# A helical minibinder for a bacterial DUF1844 protein

The starting design is a 93-residue minibinder that rests against helices and a loop of its target, a bacterial DUF1844 domain-containing protein.

Target: MTDPKSAGANPGGTELPGIDFSTLVLSLATSAMVHMGLVPDPEGGAAEKNLALAHQTIDTLEMLHAKTRGNLSDDETKLLQSVLYELRMSYVKARESKPA

Starting binder: PNISLILLLAAFQLFIQHAALNGGSGYRKSKRYRRALEFYKSEFKSFRKELKRAKKKAKSPEDLEEIERDLELVERALEEIEEEEEEYERAQQ

Structure prediction before any mutation:
Amino acid sequence: MTDPKSAGANPGGTELPGIDFSTLVLSLATSAMVHMGLVPDPEGGAAEKNLALAHQTIDTLEMLHAKTRGNLSDDETKLLQSVLYELRMSYVKARESKPA
Amino acid sequence: PNISLILLLAAFQLFIQHAALNGGSGYRKSKRYRRALEFYKSEFKSFRKELKRAKKKAKSPEDLEEIERDLELVERALEEIEEEEEEYERAQQ
């Protein structure tokens, strides 16, 4: 752990992107935003809002917050808390503005 | 802006990755793809304007450094959008 250069091993000559907790959080947040109609669906399908799925995705992030308590870096904690706050506010607004 | 810059960047990155994976399927030629690019372009231009305004008001070197990093991310996203727009126009010919 004292040498950050130990990542010199390249098993296929191609460096794969790292997977981390922050990337998972942001991917789930993007899914919730698509379900709330805040950003375009990357698949280009019908952009029908699904607030039930948005709520479920936010609940998934809430569960991750609880399950990871005491086990996240300061940066990971700040990110997850900030994302949850923003998604909750967006969800309330989406529910109020566009009852389908 | 309706969503934070970090979330907009994350959504944009996933959108671009999806478009790259589906480039041979005609998706990149669709009006839906073009409209999505216009959405991201508008949002990033709005952030660029806000960040330039904040840069003029920055009171500490730490704040200025953070603003400049965010501006670089926004400019890079706008540059990538311009490249995708050029690809779209070329595909129409």

Near the binder's N-terminus, Ile3 touches target Met33 and Leu38, and Ser4 hydrogen-bonds to target Glu86. Along binder helix 1, Leu7, Ala10 and Leu14 face the target's helices, while Ala11 and His18 meet its loop, which spans target Leu38 to Gly45. Binder helix 3 also lies against this loop, through Arg32, Ala36, Phe39 and Tyr40.

All structures and binding changes here are computed, not measured in the lab. Each step mutates the template, meaning the best binder so far.

## Ala11→Leu/Arg32→His

Q: Ala11 touches target Val39, and Arg32 lies against target Gly44 and Gly45. With Ala11→Leu/Arg32→His, is predicted binding tightened or loosened?

A: Greatly loosened, by the look of the prediction, so the template stays. Leu11 meets target Thr30 instead, His32 contacts target Pro42 through Gly44, and neighboring contacts rearrange. Leucine may be too bulky here, though either mutation could be responsible.

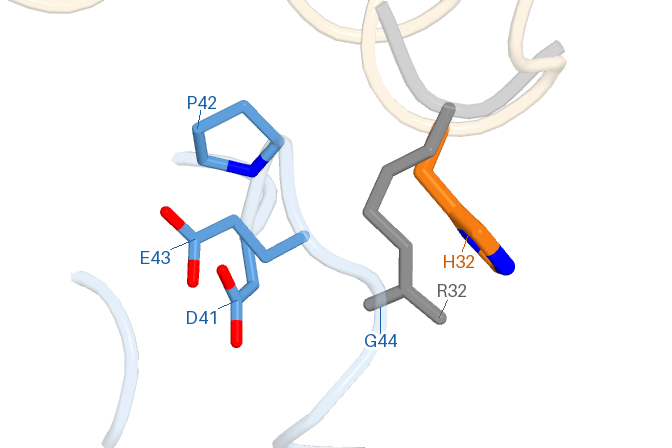
Arg32→His beside target Asp41 to Gly44, with the old binder laid onto the new pose, the old side chain gray, the new one orange and target residues blue. Dashes in these pictures mark polar contacts in a single prediction; a bond that most other predictions lack is treated as absent in the text.

## Phe15→Tyr/Gln92→Asn

Q: Phe15 in helix 1 grazes target Pro42, while Gln92 in helix 4 has no lasting contact. Does the Phe15→Tyr/Gln92→Asn variant bind more tightly or more loosely in the prediction?

A: More tightly, as modelled, and it becomes the template. Tyr15 lies along target Pro40, Asp41 and Pro42, while Asn92 stays out of the interface. Tyrosine is the likelier contributor, though it is not tested alone: aromatic rings pack well against proline, and a hydroxyl suits a loop's polar edge.

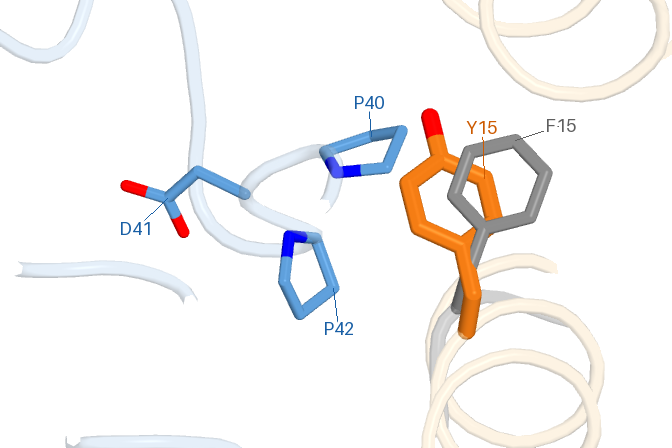
Phe15→Tyr with target Pro40, Asp41 and Pro42.

## Asn2→Arg/Tyr15→Leu

Q: Asn2, in the N-terminal loop, brushes target Glu86, and Tyr15 covers target Pro40 to Pro42. Does Asn2→Arg/Tyr15→Leu strengthen the binder's predicted hold?

A: No, computed binding stays roughly where it was, and the template is unchanged. Arg2 still only brushes target Glu86, and Leu15 keeps just target Pro42. Binder Tyr27 now touches that proline and hydrogen-bonds to its backbone, which may offset the lost ring.

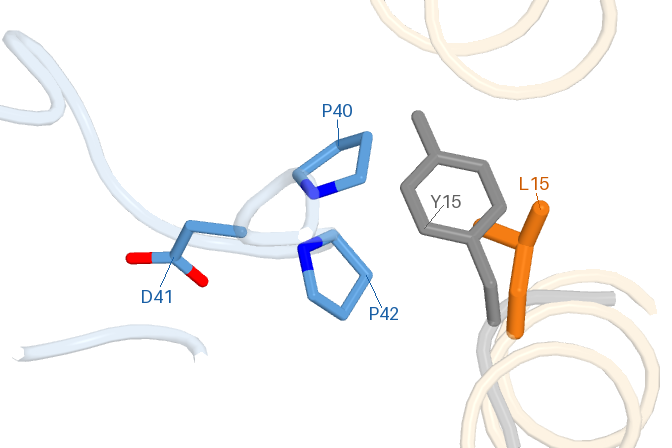
Tyr15→Leu with target Pro40, Asp41 and Pro42.

## Tyr15→Phe/Phe39→His

Q: Tyr15 rests on target Pro40 to Pro42, and Phe39 on target Val39 and Pro40. How does predicted binding shift, if at all, with Tyr15→Phe/Phe39→His?

A: The prediction shifts sharply downward, and the pair is dropped. Phe15 retains only target Pro42, and His39 only target Pro40. The binder moves, losing Ser4's backbone hydrogen bond to target Glu86 and His18's bond to target Glu43. Undoing the tyrosine while making position 39 more polar probably leaves the loop poorly covered.

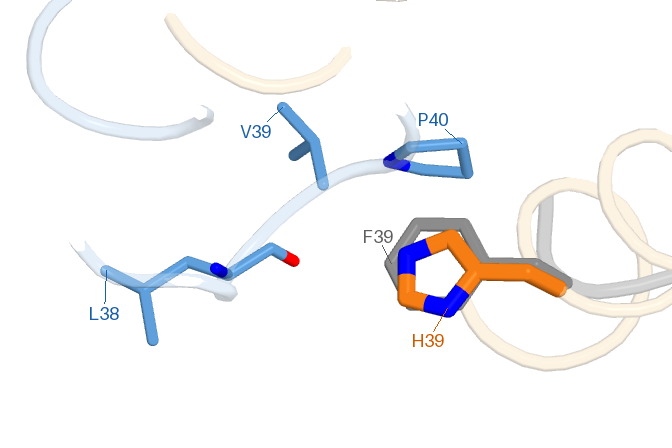
Phe39→His with target Leu38, Val39 and Pro40.

## Pro1→Gln/His18→Pro

Q: The terminal Pro1 skims target Lys93. His18 touches target Pro42 and Glu43, hydrogen-bonding to the former's backbone and to the latter. Is Pro1→Gln/His18→Pro expected to raise, lower or preserve binding?

A: It lowers predicted binding and is not kept. Neither new residue holds a contact. Proline cannot donate histidine's hydrogen bonds and tends to disturb helices, so position 18 is the likelier cause.

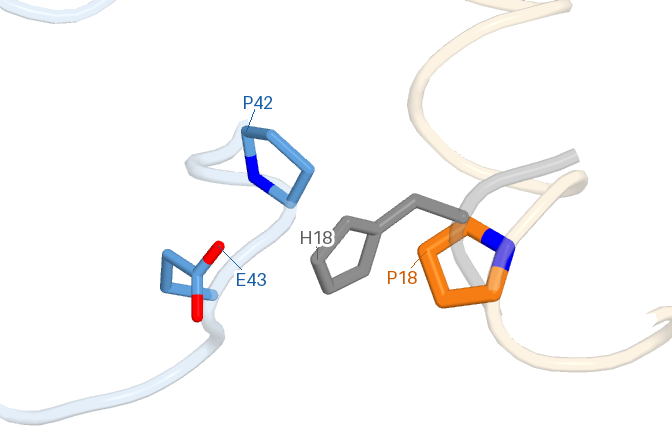
His18→Pro with target Pro42 and Glu43.

## Ser4→Tyr/His18→Met

Q: Ser4 hydrogen-bonds to target Glu86 through both backbone and side chain, and His18 bonds to target Pro42 and Glu43. What happens when the binder carries Ser4→Tyr/His18→Met?

A: Binding is predicted to deteriorate, so the template stands. Tyr4 only grazes target Met33 and Glu86, and Met18 keeps histidine's packing without its hydrogen bonds. Binder Ile3 trades target Leu38 for Ser82, Val83 and Glu86. Packing apparently fails to make up for the lost polar links.

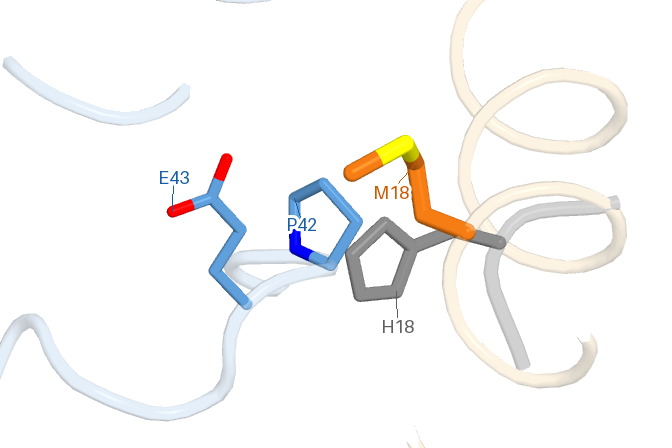
His18→Met with target Pro42 and Glu43.

## Pro1→Ala/Ala36→Leu

Q: Pro1 scarcely reaches target Lys93, and Ala36 in helix 3 sits against target Pro40. With Pro1→Ala/Ala36→Leu, is modelled binding tightened or loosened?

A: Much loosened in the model, and both mutations are discarded. Ala1 has no stable contact. Leu36 still touches target Pro40, but binder Tyr15 loses target Pro40 and Asp41. The larger side chain plausibly crowds the loop away from the tyrosine.

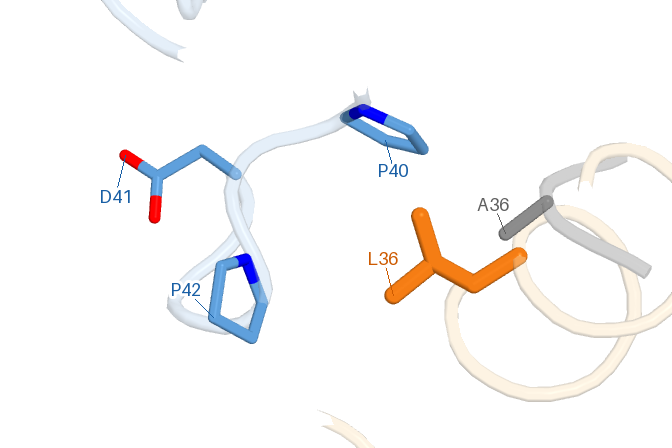
Ala36→Leu with target Pro40, Asp41 and Pro42.

## Ala10→Pro/Tyr40→Asn

Q: Ala10 in helix 1 meets target Leu26, and Tyr40 in helix 3 meets target Pro40. Is the Ala10→Pro/Tyr40→Asn variant expected to bind more tightly or more loosely than the template?

A: Far more loosely, by prediction, and it is set aside. The binder cannot be placed reliably, so there are no new contacts to interpret. Proline may distort helix 1 and asparagine removes an aromatic surface, but their effects cannot be separated.

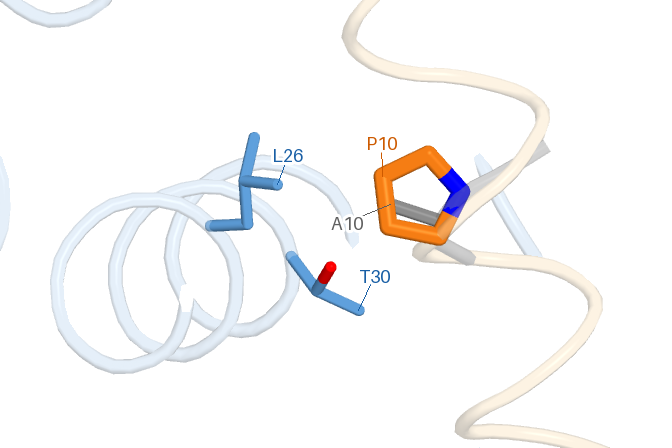
Ala10→Pro with target Leu26 and Thr30.

## Leu7→Trp/Ala11→Leu

Q: Leu7 lies against target Met33 and Glu86, and Ala11, a helical turn along, against target Val39. Does Leu7→Trp/Ala11→Leu strengthen the modelled hold on the target?

A: No, predicted binding gets much weaker, and the template remains. No trustworthy arrangement of the complex emerges. Enlarging both residues may overfill a close-fitting face, consistent with the earlier variant containing Leu11.

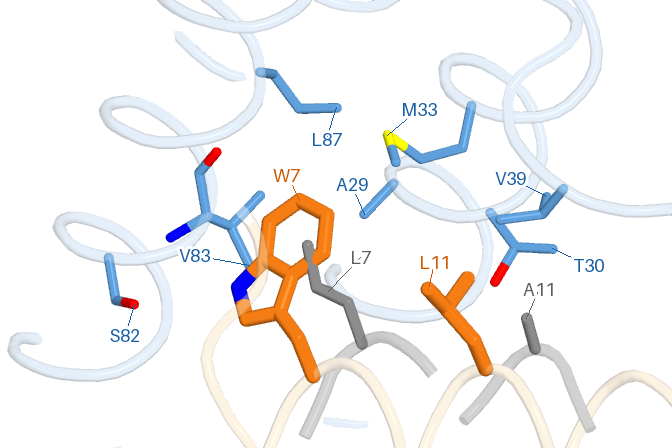
Leu7→Trp/Ala11→Leu amid target residues including Thr30, Met33, Val39 and Val83.

## Leu7→Asn/His18→Trp

Q: Leu7 contacts target Met33 and Glu86, while His18 bonds to target Pro42 and Glu43. How, if at all, does computed binding shift with Leu7→Asn/His18→Trp?

A: It shifts steeply downward in the prediction, and the pair is rejected. The binder's position is uncertain, leaving only general chemistry as a guide: asparagine gives up hydrophobic surface, and tryptophan may not fit where histidine bonds.

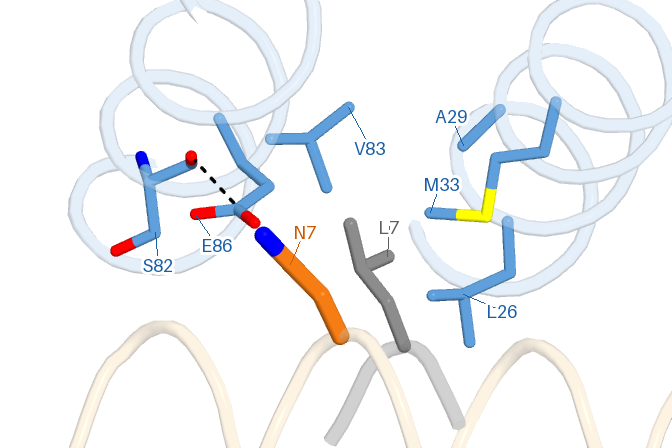
Leu7→Asn amid target residues including Leu26, Met33, Val83 and Glu86.

## Ser4→Trp/Tyr15→Trp

Q: Ser4 bonds to target Glu86, and Tyr15 spans target Pro40 to Pro42. Does Ser4→Trp/Tyr15→Trp raise, lower or preserve predicted binding?

A: It lowers it greatly, as computed, and is not carried forward. Trp4 reaches target Met33 and Leu38 but gives up serine's hydrogen bonds, while Trp15 touches only target Pro42. The bigger rings seem to cost specific interactions at both sites.

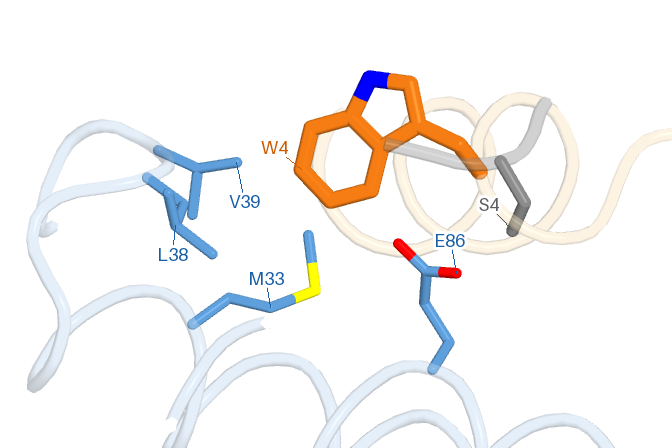
Ser4→Trp with target Met33, Leu38, Val39 and Glu86.

## Leu14→His/Gln17→Ala

Q: In helix 1, Leu14 touches target Ser27 and Thr30, and Gln17 touches target Pro17. What happens when the binder carries Leu14→His/Gln17→Ala?

A: Binding is expected to stay about level, and the template is retained. His14 keeps target Thr30, while Ala17 has no regular partner. Position 14 faces small polar side chains, which may explain why histidine is tolerated, and the glutamine's contact appears dispensable.

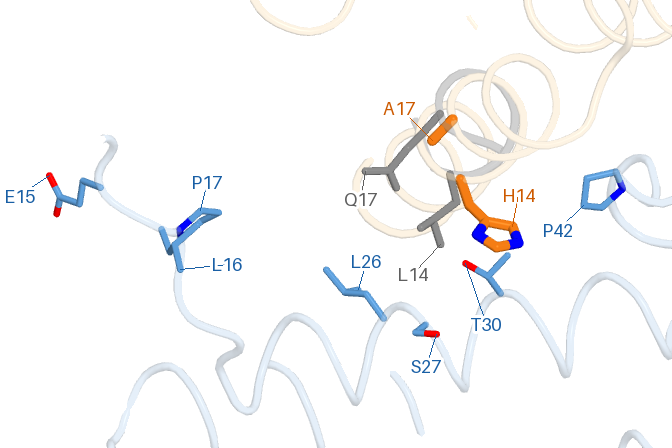
Leu14→His/Gln17→Ala with target residues including Pro17, Ser27 and Thr30.

## Ala11→Asn/Gln17→Asn

Q: Ala11 sits against target Val39, and Gln17 against target Pro17. With Ala11→Asn/Gln17→Asn, is predicted binding tightened or loosened?

A: Loosened, by the look of the model, so neither is adopted. Asn11 touches target Thr30 as well as Val39, Asn17 loses its contact, and binder Ile3 and Leu14 let go of target Leu38 and Ser27, respectively. Since Gln17 seemed replaceable in the previous step, the suspicion falls on a larger, polar residue at position 11.

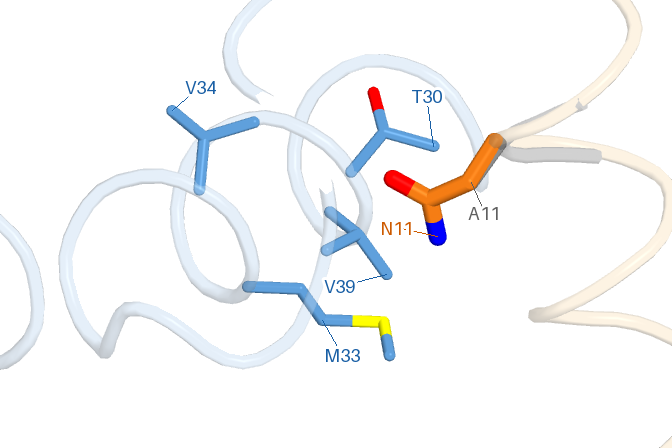
Ala11→Asn with target Thr30, Met33, Val34 and Val39.

## Ala10→Glu/Tyr40→Asp

Q: Ala10 rests on target Leu26, and Tyr40 on target Pro40. Does the Ala10→Glu/Tyr40→Asp variant bind more tightly or more loosely, as modelled?

A: Much more loosely in the prediction, and the template holds. No dependable binding geometry is found. Both mutations put negative charge against nonpolar partners, where shedding water is probably costly. Positions 10 and 40 again change together, so either could dominate.

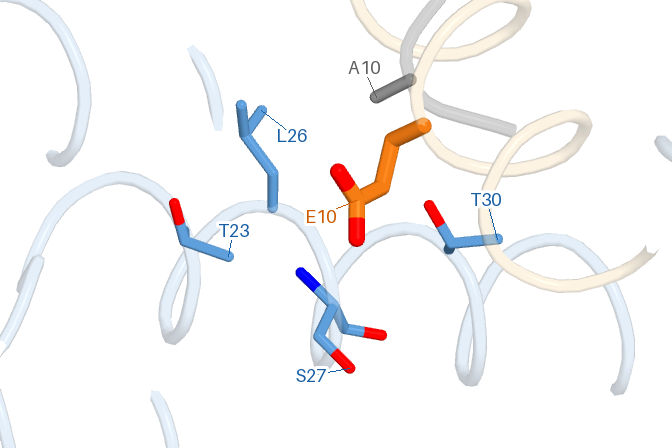
Ala10→Glu with target Thr23, Leu26, Ser27 and Thr30.

## Ser4→Phe/Ile6→Leu

Q: Ser4 bonds to target Glu86, and Ile6 in helix 1 lightly brushes target Leu26 and Leu79. Does Ser4→Phe/Ile6→Leu strengthen the predicted grip?

A: No, computed binding gets weaker, and the pair is left behind. Leu6 settles against target Leu26, and Phe4 leans on target Glu86 without hydrogen bonds. As with the other aromatics at position 4, losing serine's bonds is a likely cost.

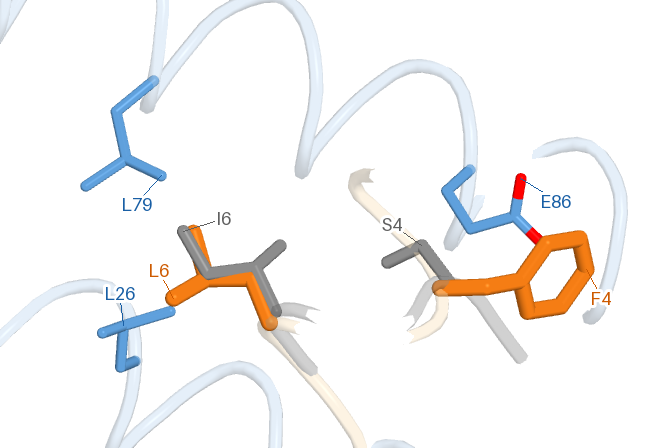
Ser4→Phe/Ile6→Leu with target Leu26, Leu79 and Glu86.

## Tyr27→Phe/Phe47→His

Q: Neither Tyr27 in helix 2 nor Phe47 in helix 3 consistently touches the target. How does predicted binding shift, if at all, with Tyr27→Phe/Phe47→His?

A: The prediction shifts upward, and this variant becomes the template. Phe27 just grazes target Pro42, His47 stays outside the interface, and binder His18 loses its hydrogen bond to target Glu43. These contacts do not explain the gain.

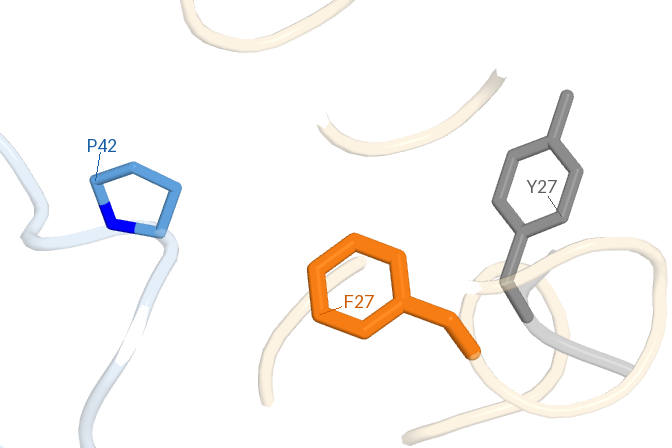
Tyr27→Phe with target Pro42.

## What this target wants from a binder

The best design overall carries Phe15→Tyr/Tyr27→Phe/Phe47→His/Gln92→Asn. It is predicted to bind better than the starting design, and its interface is modelled with confidence.

Final binder: PNISLILLLAAFQLYIQHAALNGGSGFRKSKRYRRALEFYKSEFKSHRKELKRAKKKAKSPEDLEEIERDLELVERALEEIEEEEEEYERANQ

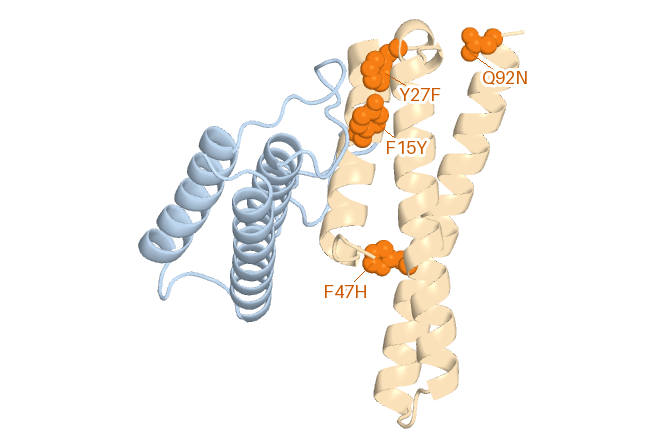
The whole final complex, with the target pale blue, the binder pale orange and side chains that differ from the start as orange spheres.

Because mutations come in pairs, lessons about single positions are inferences. The predictions favor aromatic cover for the target's loop from Val39 to Pro42, supplied by binder Tyr15, Phe39 and Tyr40, although leucine at 15 is tolerated in one variant. They also favor hydrogen-bond donors at both ends of the contact: binder Ser4 for target Glu86, and binder His18 for the backbone of target Pro42.

Between these, the preferred binder has a medium-sized hydrophobic Leu7 against target Met33, and small alanines at 10, 11 and 36 against target Leu26, Val39 and Pro40, respectively. Binder positions 14 and 17 appear more forgiving. The predictions argue against aromatics at 4, extra bulk at 7, 11 or 36, proline at 10 or 18, and strongly polar or charged replacements at 7, 10, 39 or 40.